Substitutions in a minibinder against an archaeal tRNA uridine(34) hydroxylase N-terminal domain-containing protein

The target is a tRNA uridine(34) hydroxylase N-terminal domain-containing protein from Archaea.

Target sequence: MWTNISAYKFLDMPEFEELREPLKEFCDSHGIYGTILLSPEGINIFLSAPREKIDIFVDHIKSDERFSDIWVKYSESEDCAFRKMNVRLKKEIISMGDPSVKPHEFTGNHIQPRNSKNG

Starting binder sequence: NYHGMSVPEFLDSAMDQIFQTSNPEIRLEILKDLVEIAGDKNVSREERILALWIMAELIDRLEDKVDEETYRWLQKLKPLVQ

The two are predicted to dock like this:
């Protein structure tokens, strides 16, 4: 059984690059898989691990004053959704003004993902 | 509305689907909706940024699972989310 979290927080983080190595080392040393994205606009977290390790991570991230109020959503799965741990740096978010990136004409059926609420 | 959901509800559902599905068709449909959200000027900046963050994860999971036309489209998206 794998415990999954998603979490995000928008905040001005001009020093975001300094977080990469400590977060990568923390997750690797605890057997935590996933993706953390760091940017000047904030942080996005997708992680999977045994519940004990997820709890350790959540305590760790919330010990940083910048993230003490970060909202964390939990779920469970039979399989781990990640094969590795990656902490990525994204510099500046660029506006999506280019029409050439629009998807092919949408004609598909509705997709009804399971609704998941906090807790 | 995106599949009968508000933008915040859809983004919440999309984040869940990172963990709950490996089906490329479902992931691709979510990605198409996220692109619409990210380019929608009536959606708040924070919600557009969150859409881009989720897109980044989905693109990585899709690019070896799609046909050539879709693969080329994904390559156009990558600079926007990297």
């Amino acid at each position: 059984m794998w415990t999954n979290i998603s979490a995000y927080k928008f905040l001005d983080m001009p020093e975001f690059e300094e977080l990469r190595e400590p977060l990568k080392e923390f997750c690797d040393s605890h057997g935590i898989y996933g993706t953390i994205l760091l940017s000047p606009e904030g942080i996005n977290i997708f992680l999977s691990a045994p519940r004990e390790k997820i709890d350790i991570f959540v305590d760790h991230i919330k010990s940083d004053e910048r993230f003490s109020d970060i909202w964390v959503k939990y779920s469970e799965s039979e399989d781990c959704a990640f094969r590795k741990m990656n902490v990525r740096l994204k510099k500046e978010i660029i506006s999506m003004g280019d029409p050439s990136v629009k998807p092919h004409e949408f004609t598909g059926n509705h997709i009804q993902p399971r609704n998941s609420k906090n807790g | 509305n995106y599949h009968g959901m508000s933008v915040p509800e859809f983004l919440d559902s999309a984040m869940d689907q990172i963990f709950q599905t490996s089906n490329p068709e479902i992931r691709l449909e979510i990605l198409k909706d996220l692109v619409e959200i990210a380019g929608d000027k009536n959606v708040s900046r924070e919600e557009r940024i969150l859409a881009l963050w989720i897109m980044a994860e989905l693109i990585d999971r899709l690019e070896d699972k799609v046909d050539e036309e879709t693969y080329r489209w994904l390559q156009k998206l990558k600079p926007l989310v990297q």

All structures, and all judgments of whether a substitution strengthens, weakens or preserves binding, are computed rather than measured.

Following S13I+E46W, the complex is predicted to be far less stable than with the starting binder, which remains the working design. Binder position 13, in helix 1, makes no steady contact as serine or isoleucine. In helix 3, Glu46 packs against target Phe10, and tryptophan keeps that contact while also reaching target Glu41 in a shifted pose. The added contact does not explain the loss, and the two substitutions cannot be separated here.

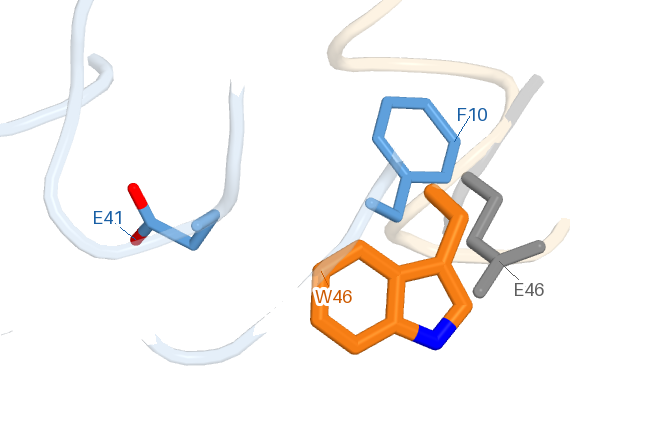
E46W beside target Phe10 and Glu41, with the old side chain in gray, the new one in orange and target residues in blue. These views use one predicted model apiece and draw its polar contacts as dashes; the description keeps to bonds found in a majority of the models.

E36L in the binder is predicted to be on par with the working design and is not kept. Glu36, in helix 2, rests on target Pro103, whereas leucine only grazes target Thr107. The pose shifts, and binder Asp16 stops packing against target Lys73. The glutamate appears dispensable, but a hydrophobic replacement finds little surface to bury.

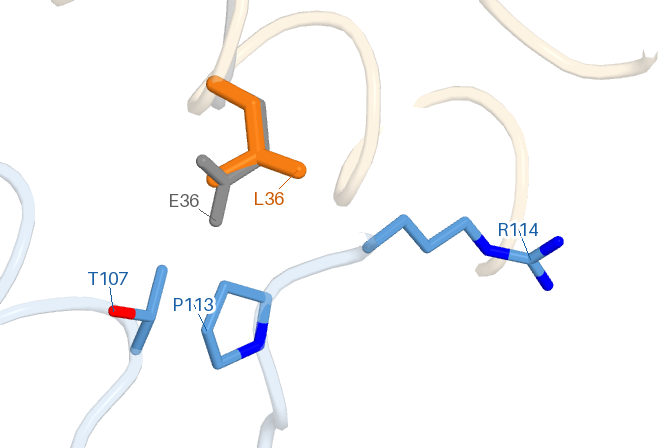
E36L near target Thr107, Pro113 and Arg114, with the old binder superimposed on the new pose.

D12S+E36D is expected to impair binding severely and is discarded. Asp12, in helix 1, forms a salt bridge with target Lys73, which serine reduces to a hydrogen bond and packing. The shorter Asp36 hardly reaches target Pro103, and in the shifted pose binder Glu57 leaves target Phe82. Since position 36 tolerates leucine, the lost charge pair is the likelier cause, although neither substitution is tested alone.

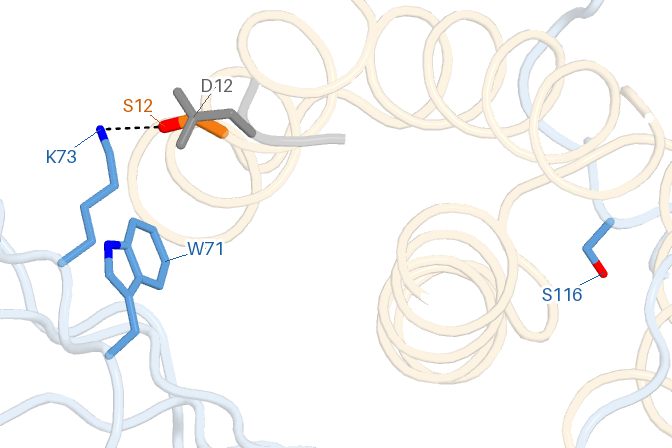
D12S with target Trp71, Lys73 and Ser116.

For the I18F+Q82E mutant, we would expect much weaker binding, and the working design stands. Ile18, in helix 1, packs against target Phe46, and the backbone of the binder's terminal Gln82 hydrogen-bonds to target Lys90. The mutant cannot be placed reliably on the target, so its contacts offer no explanation. Crowding by the larger ring at position 18 is only a possibility.

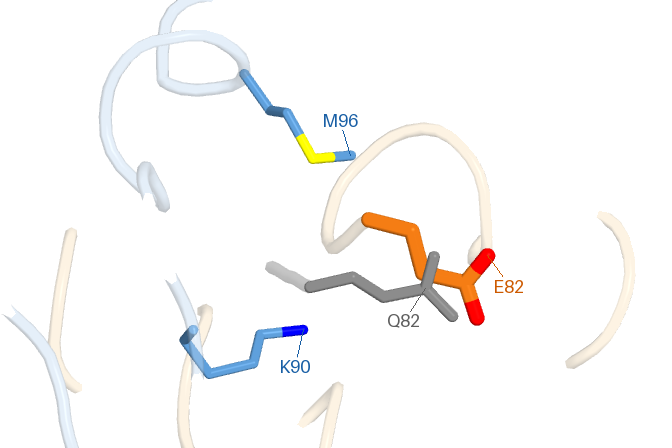
Q82E with target Lys90 and Met96.

Modelling of F19N+K76N indicates greatly impaired binding, so the pair is dropped. Phe19, in helix 1, lies against target Asn4, Ile5, Phe46 and Phe82. Asparagine touches only Asn4 and Ala81, and as the pose shifts, binder Met15 loses target Tyr8. Lys76, in helix 4, has only a faint contact with target Ser100 and Val101 to give up, so removing the ring from its largely hydrophobic site probably matters more.

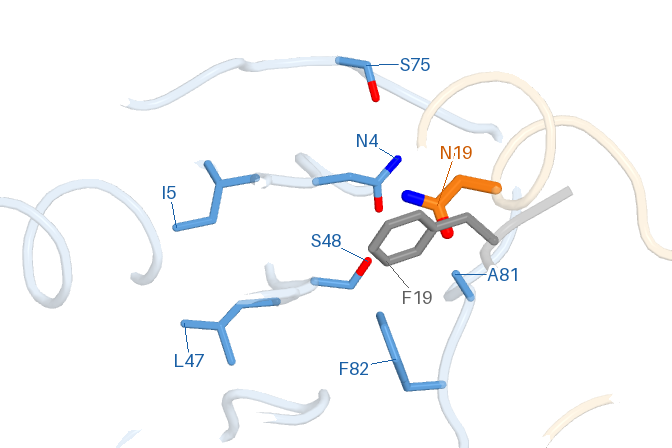
F19N with target Asn4, Ile5, Ala81, Phe82 and neighboring residues.

The E46M mutant is predicted to bind far worse and is not retained. Methionine packs against target Phe10 just as glutamate does, and binder Leu80 even gains target Ile94, so the contacts do not account for the result. Together with the earlier tryptophan mutant, it suggests that position 46 prefers a charged or polar side chain despite its aromatic neighbor.

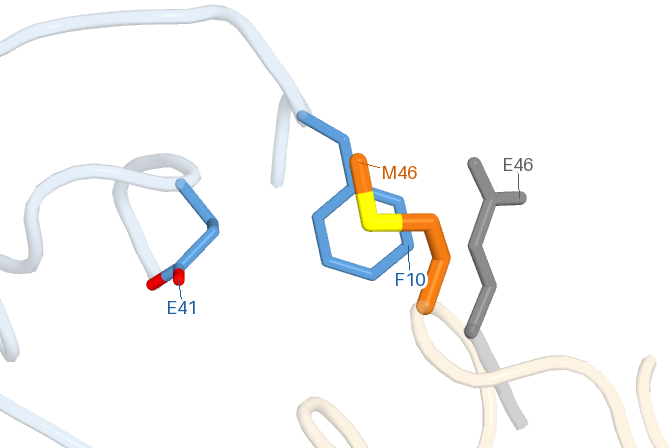
E46M beside target Phe10 and Glu41.

Following W53N+W73M, the modelled complex is less stable, and the working design is unchanged. Trp53, in helix 3, covers target Phe10, Leu37 and the stretch from Glu41 to Asn44. Asparagine retains only Leu37 and Asn44, adding a hydrogen bond to target Lys90. In helix 4, Met73 exchanges the tryptophan's hydrogen bond to the target Val101 backbone for packing on Glu105 and Phe106. The shifted pose also brings binder Leu31 and Lys32 onto Phe106, but these gains apparently do not offset what the tryptophans supply.

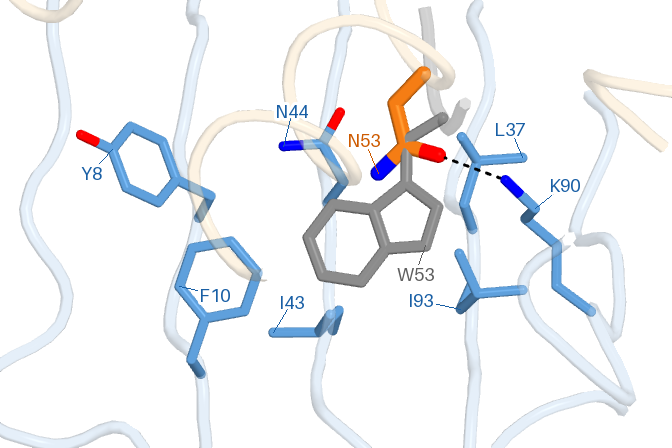
W53N with target Tyr8, Phe10, Leu37, Ile43, Asn44, Lys90 and Ile93.

M15R yields what is predicted to be a better binder, and it becomes the working design. Met15, in helix 1, packs against target Tyr8 and Phe46. Arginine preserves this packing and adds hydrogen bonds to target Asn44 and the Ala7 backbone. Its long stem probably stands in for methionine while its tip satisfies polar groups on the target's strands. The pose shifts, bringing binder Glu69 onto target Gly108, while binder Asp16 and Glu57 lose their packing on target Lys73 and Phe82, respectively.

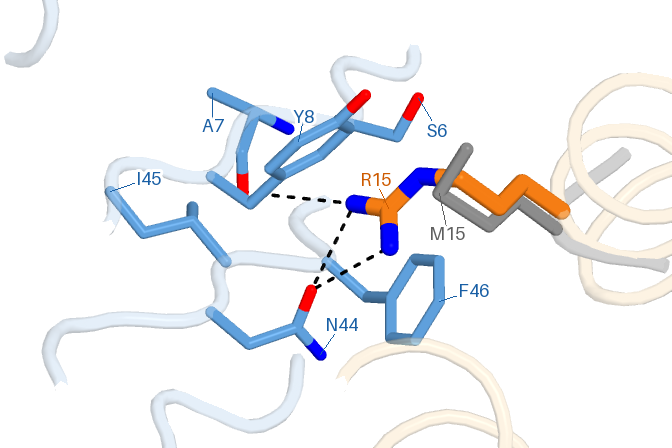
M15R with target Ser6, Ala7, Tyr8, Asn44, Ile45 and Phe46.

R61L+L80Y is expected to improve binding, and both substitutions join Arg15 in the working design. Arg61, in helix 3, hydrogen-bonds to the target Ala81 backbone and packs on Phe82, whereas leucine only brushes them. In helix 4, Leu80 contacts just target Val101, but tyrosine also spreads over Ile94, Ser95 and Met96. Binder Ile18 gains target Phe82, while binder Glu36, Glu69 and Val81 lose contacts with target Pro103, Gly108 and Lys90, respectively. Broader coverage by the tyrosine is a plausible source of the gain, but its share is not isolated.

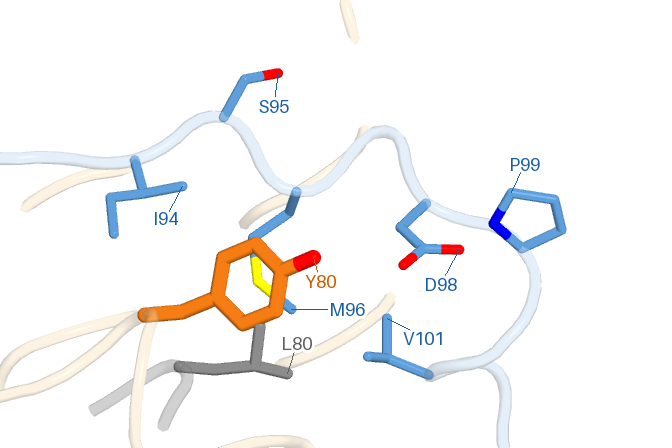
L80Y with target Ile94, Ser95, Met96, Asp98, Pro99 and Val101.

For the W53R mutant, we would expect far weaker binding than for the working design, so tryptophan stays. Arginine keeps target Leu37 and Asn44 and hydrogen-bonds to Ser39, but gives up Tyr8, Phe10 and Glu41 through Ile43. Extra packing by binder helix 1 on target Ser6 and Lys73 does not compensate. As with asparagine, a new hydrogen bond seems a poor exchange for the broad indole ring.

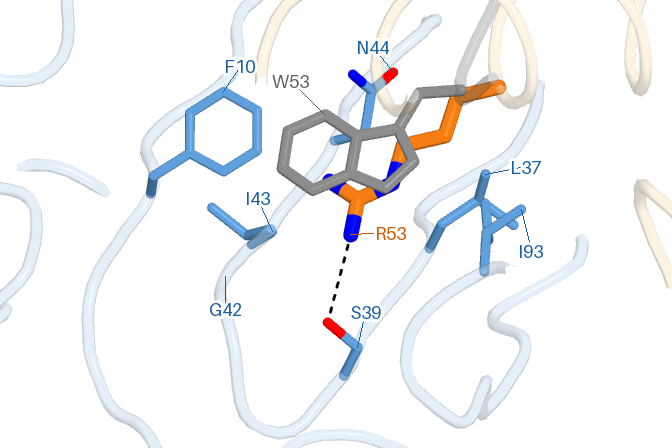
W53R with target Phe10, Leu37, Ser39, Gly42, Ile43, Asn44 and Ile93.

Modelling of K65R indicates essentially unaltered binding, and it is not adopted. Lys65 sits in a binder loop that skims target His110 and Pro113, and arginine makes no steady contact. The swap conserves the charge at a peripheral position, which fits the neutral result.

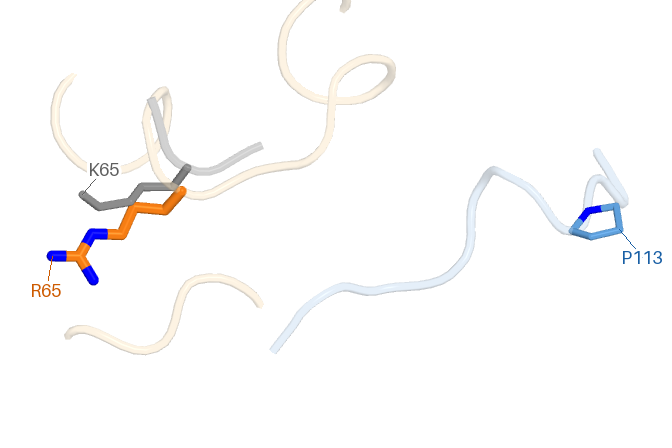
K65R near target Pro113.

The R27W+K65R mutant is predicted to bind about as well as the working design, which is retained. Position 27, in helix 2, has no steady contact as arginine or tryptophan, and Arg65 only grazes target Ile111, Gln112 and Arg114. A large aromatic side chain apparently adds nothing where it cannot reach the target.

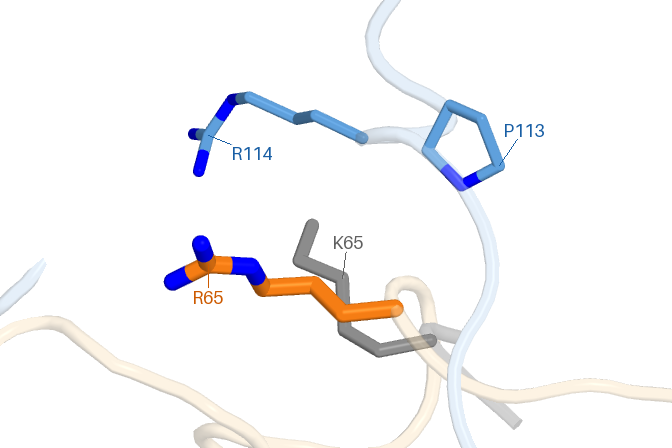
K65R, in the R27W+K65R mutant, near target Pro113 and Arg114.

Following G39M, the complex is computed to be about equally stable, and glycine is kept. Gly39, in helix 2, has only slight contact with target Met96, whereas methionine packs against Met96, Gly97, Val101 and Lys102. There is room for a side chain, but the cost of ordering a flexible one at the interface edge may cancel the benefit.

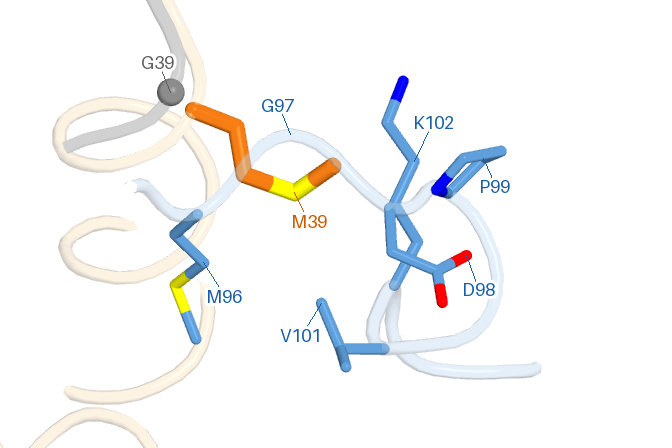
G39M with target Met96, Gly97, Asp98, Pro99, Val101 and Lys102.

F19Q+K32I gives what is predicted to be a far poorer binder and is discarded. Gln19 touches target Asn4 and hydrogen-bonds to the Ile5 backbone but loses Phe46 and Phe82, and binder Ile18 also loses Phe82. In helix 2, Ile32 keeps the lysine's contact with target Pro103 and adds Phe106. Both mutants with an amide at position 19 fare badly, which points to the missing phenyl ring, although each carries a second substitution.

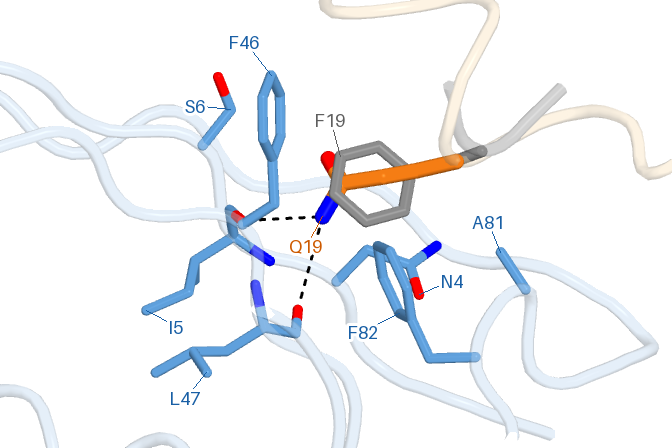
F19Q with target Asn4, Ile5, Phe46, Phe82 and neighboring residues.

Q82N is expected to make little difference to binding and is not carried forward. In the working design, binder Gln82 lies only loosely against target Leu89, Lys90 and Lys91, while asparagine hydrogen-bonds to Arg88. Such a bond at the chain end probably gains little over hydrogen bonding to water.

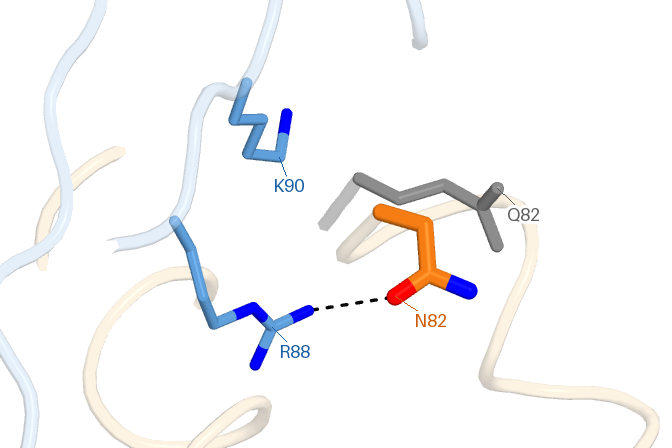
Q82N with target Arg88 and Lys90.

For the Y80R mutant, we would expect binding on par with the working design, and tyrosine stays. Arginine keeps the packing on target Ile94, Met96 and Val101, loses Ser95 and forms a salt bridge with Asp98. Binder Leu61 also settles against target Phe82. The site appears to accept either a ring or a long charged side chain that spans the same surface.

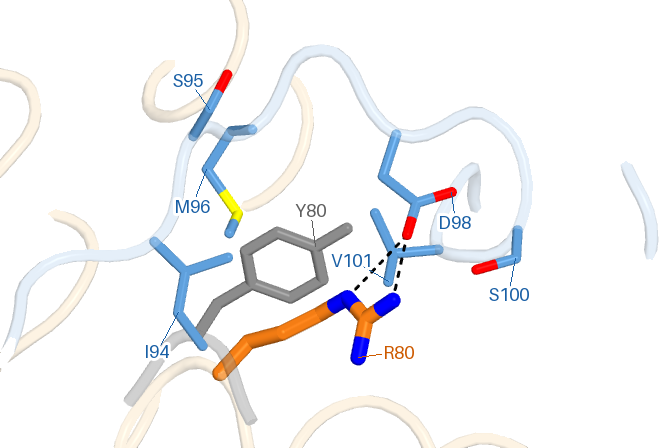
Y80R with target Ile94, Ser95, Met96, Asp98, Ser100 and Val101.

The best design overall carries M15R+R61L+L80Y and is predicted to bind far better than the starting binder, with a confidently modelled interface. In this model, binder Arg15 still packs against target Tyr8 and Phe46 but hydrogen-bonds to the side chain and backbone of Ser6, so its exact polar partners are less certain than its packing.

Final binder sequence: NYHGMSVPEFLDSARDQIFQTSNPEIRLEILKDLVEIAGDKNVSREERILALWIMAELIDLLEDKVDEETYRWLQKLKPYVQ

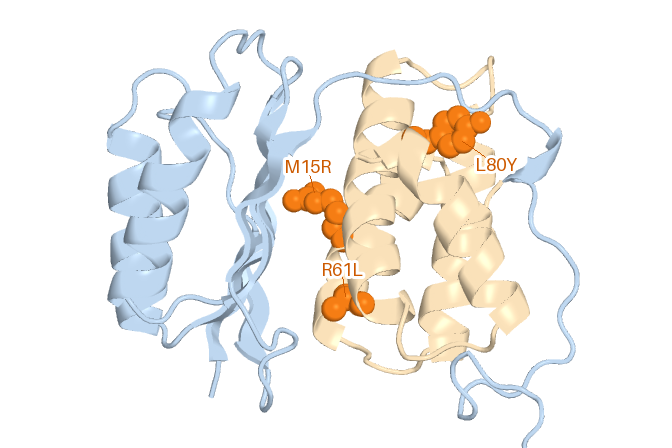
The whole final complex, with the target in pale blue, the binder in pale orange and the side chains that differ from the start as orange spheres.

Against this target, the predictions favor large aromatic side chains at binder positions 53 and 19: tryptophan over target Tyr8, Phe10, Leu37 and Glu41 to Asn44, and phenylalanine against target Phe46 and Phe82, with binder Ile18 alongside. Position 15 benefits from arginine, which combines packing with hydrogen bonding. Position 80 suits tyrosine or arginine reaching across target Ile94, Met96 and Val101, with leucine at 61 in both cases. Glutamate is favored at 46, and aspartate probably at 12, where it joins Asp16 in pairing with target Lys73. Binder Ile49, Leu50, Leu52 and Leu77 add hydrophobic packing, while Glu57 and Asp60 engage target Thr35 and Arg88, though none of these is varied.

The predictions argue against polar replacements for binder Trp53 or Phe19, even those that add a hydrogen bond, and against hydrophobic replacements for Glu46. Positions 27, 36, 39, 65 and 82 each tolerate at least one substitution, but none of those tried there brings a predicted gain.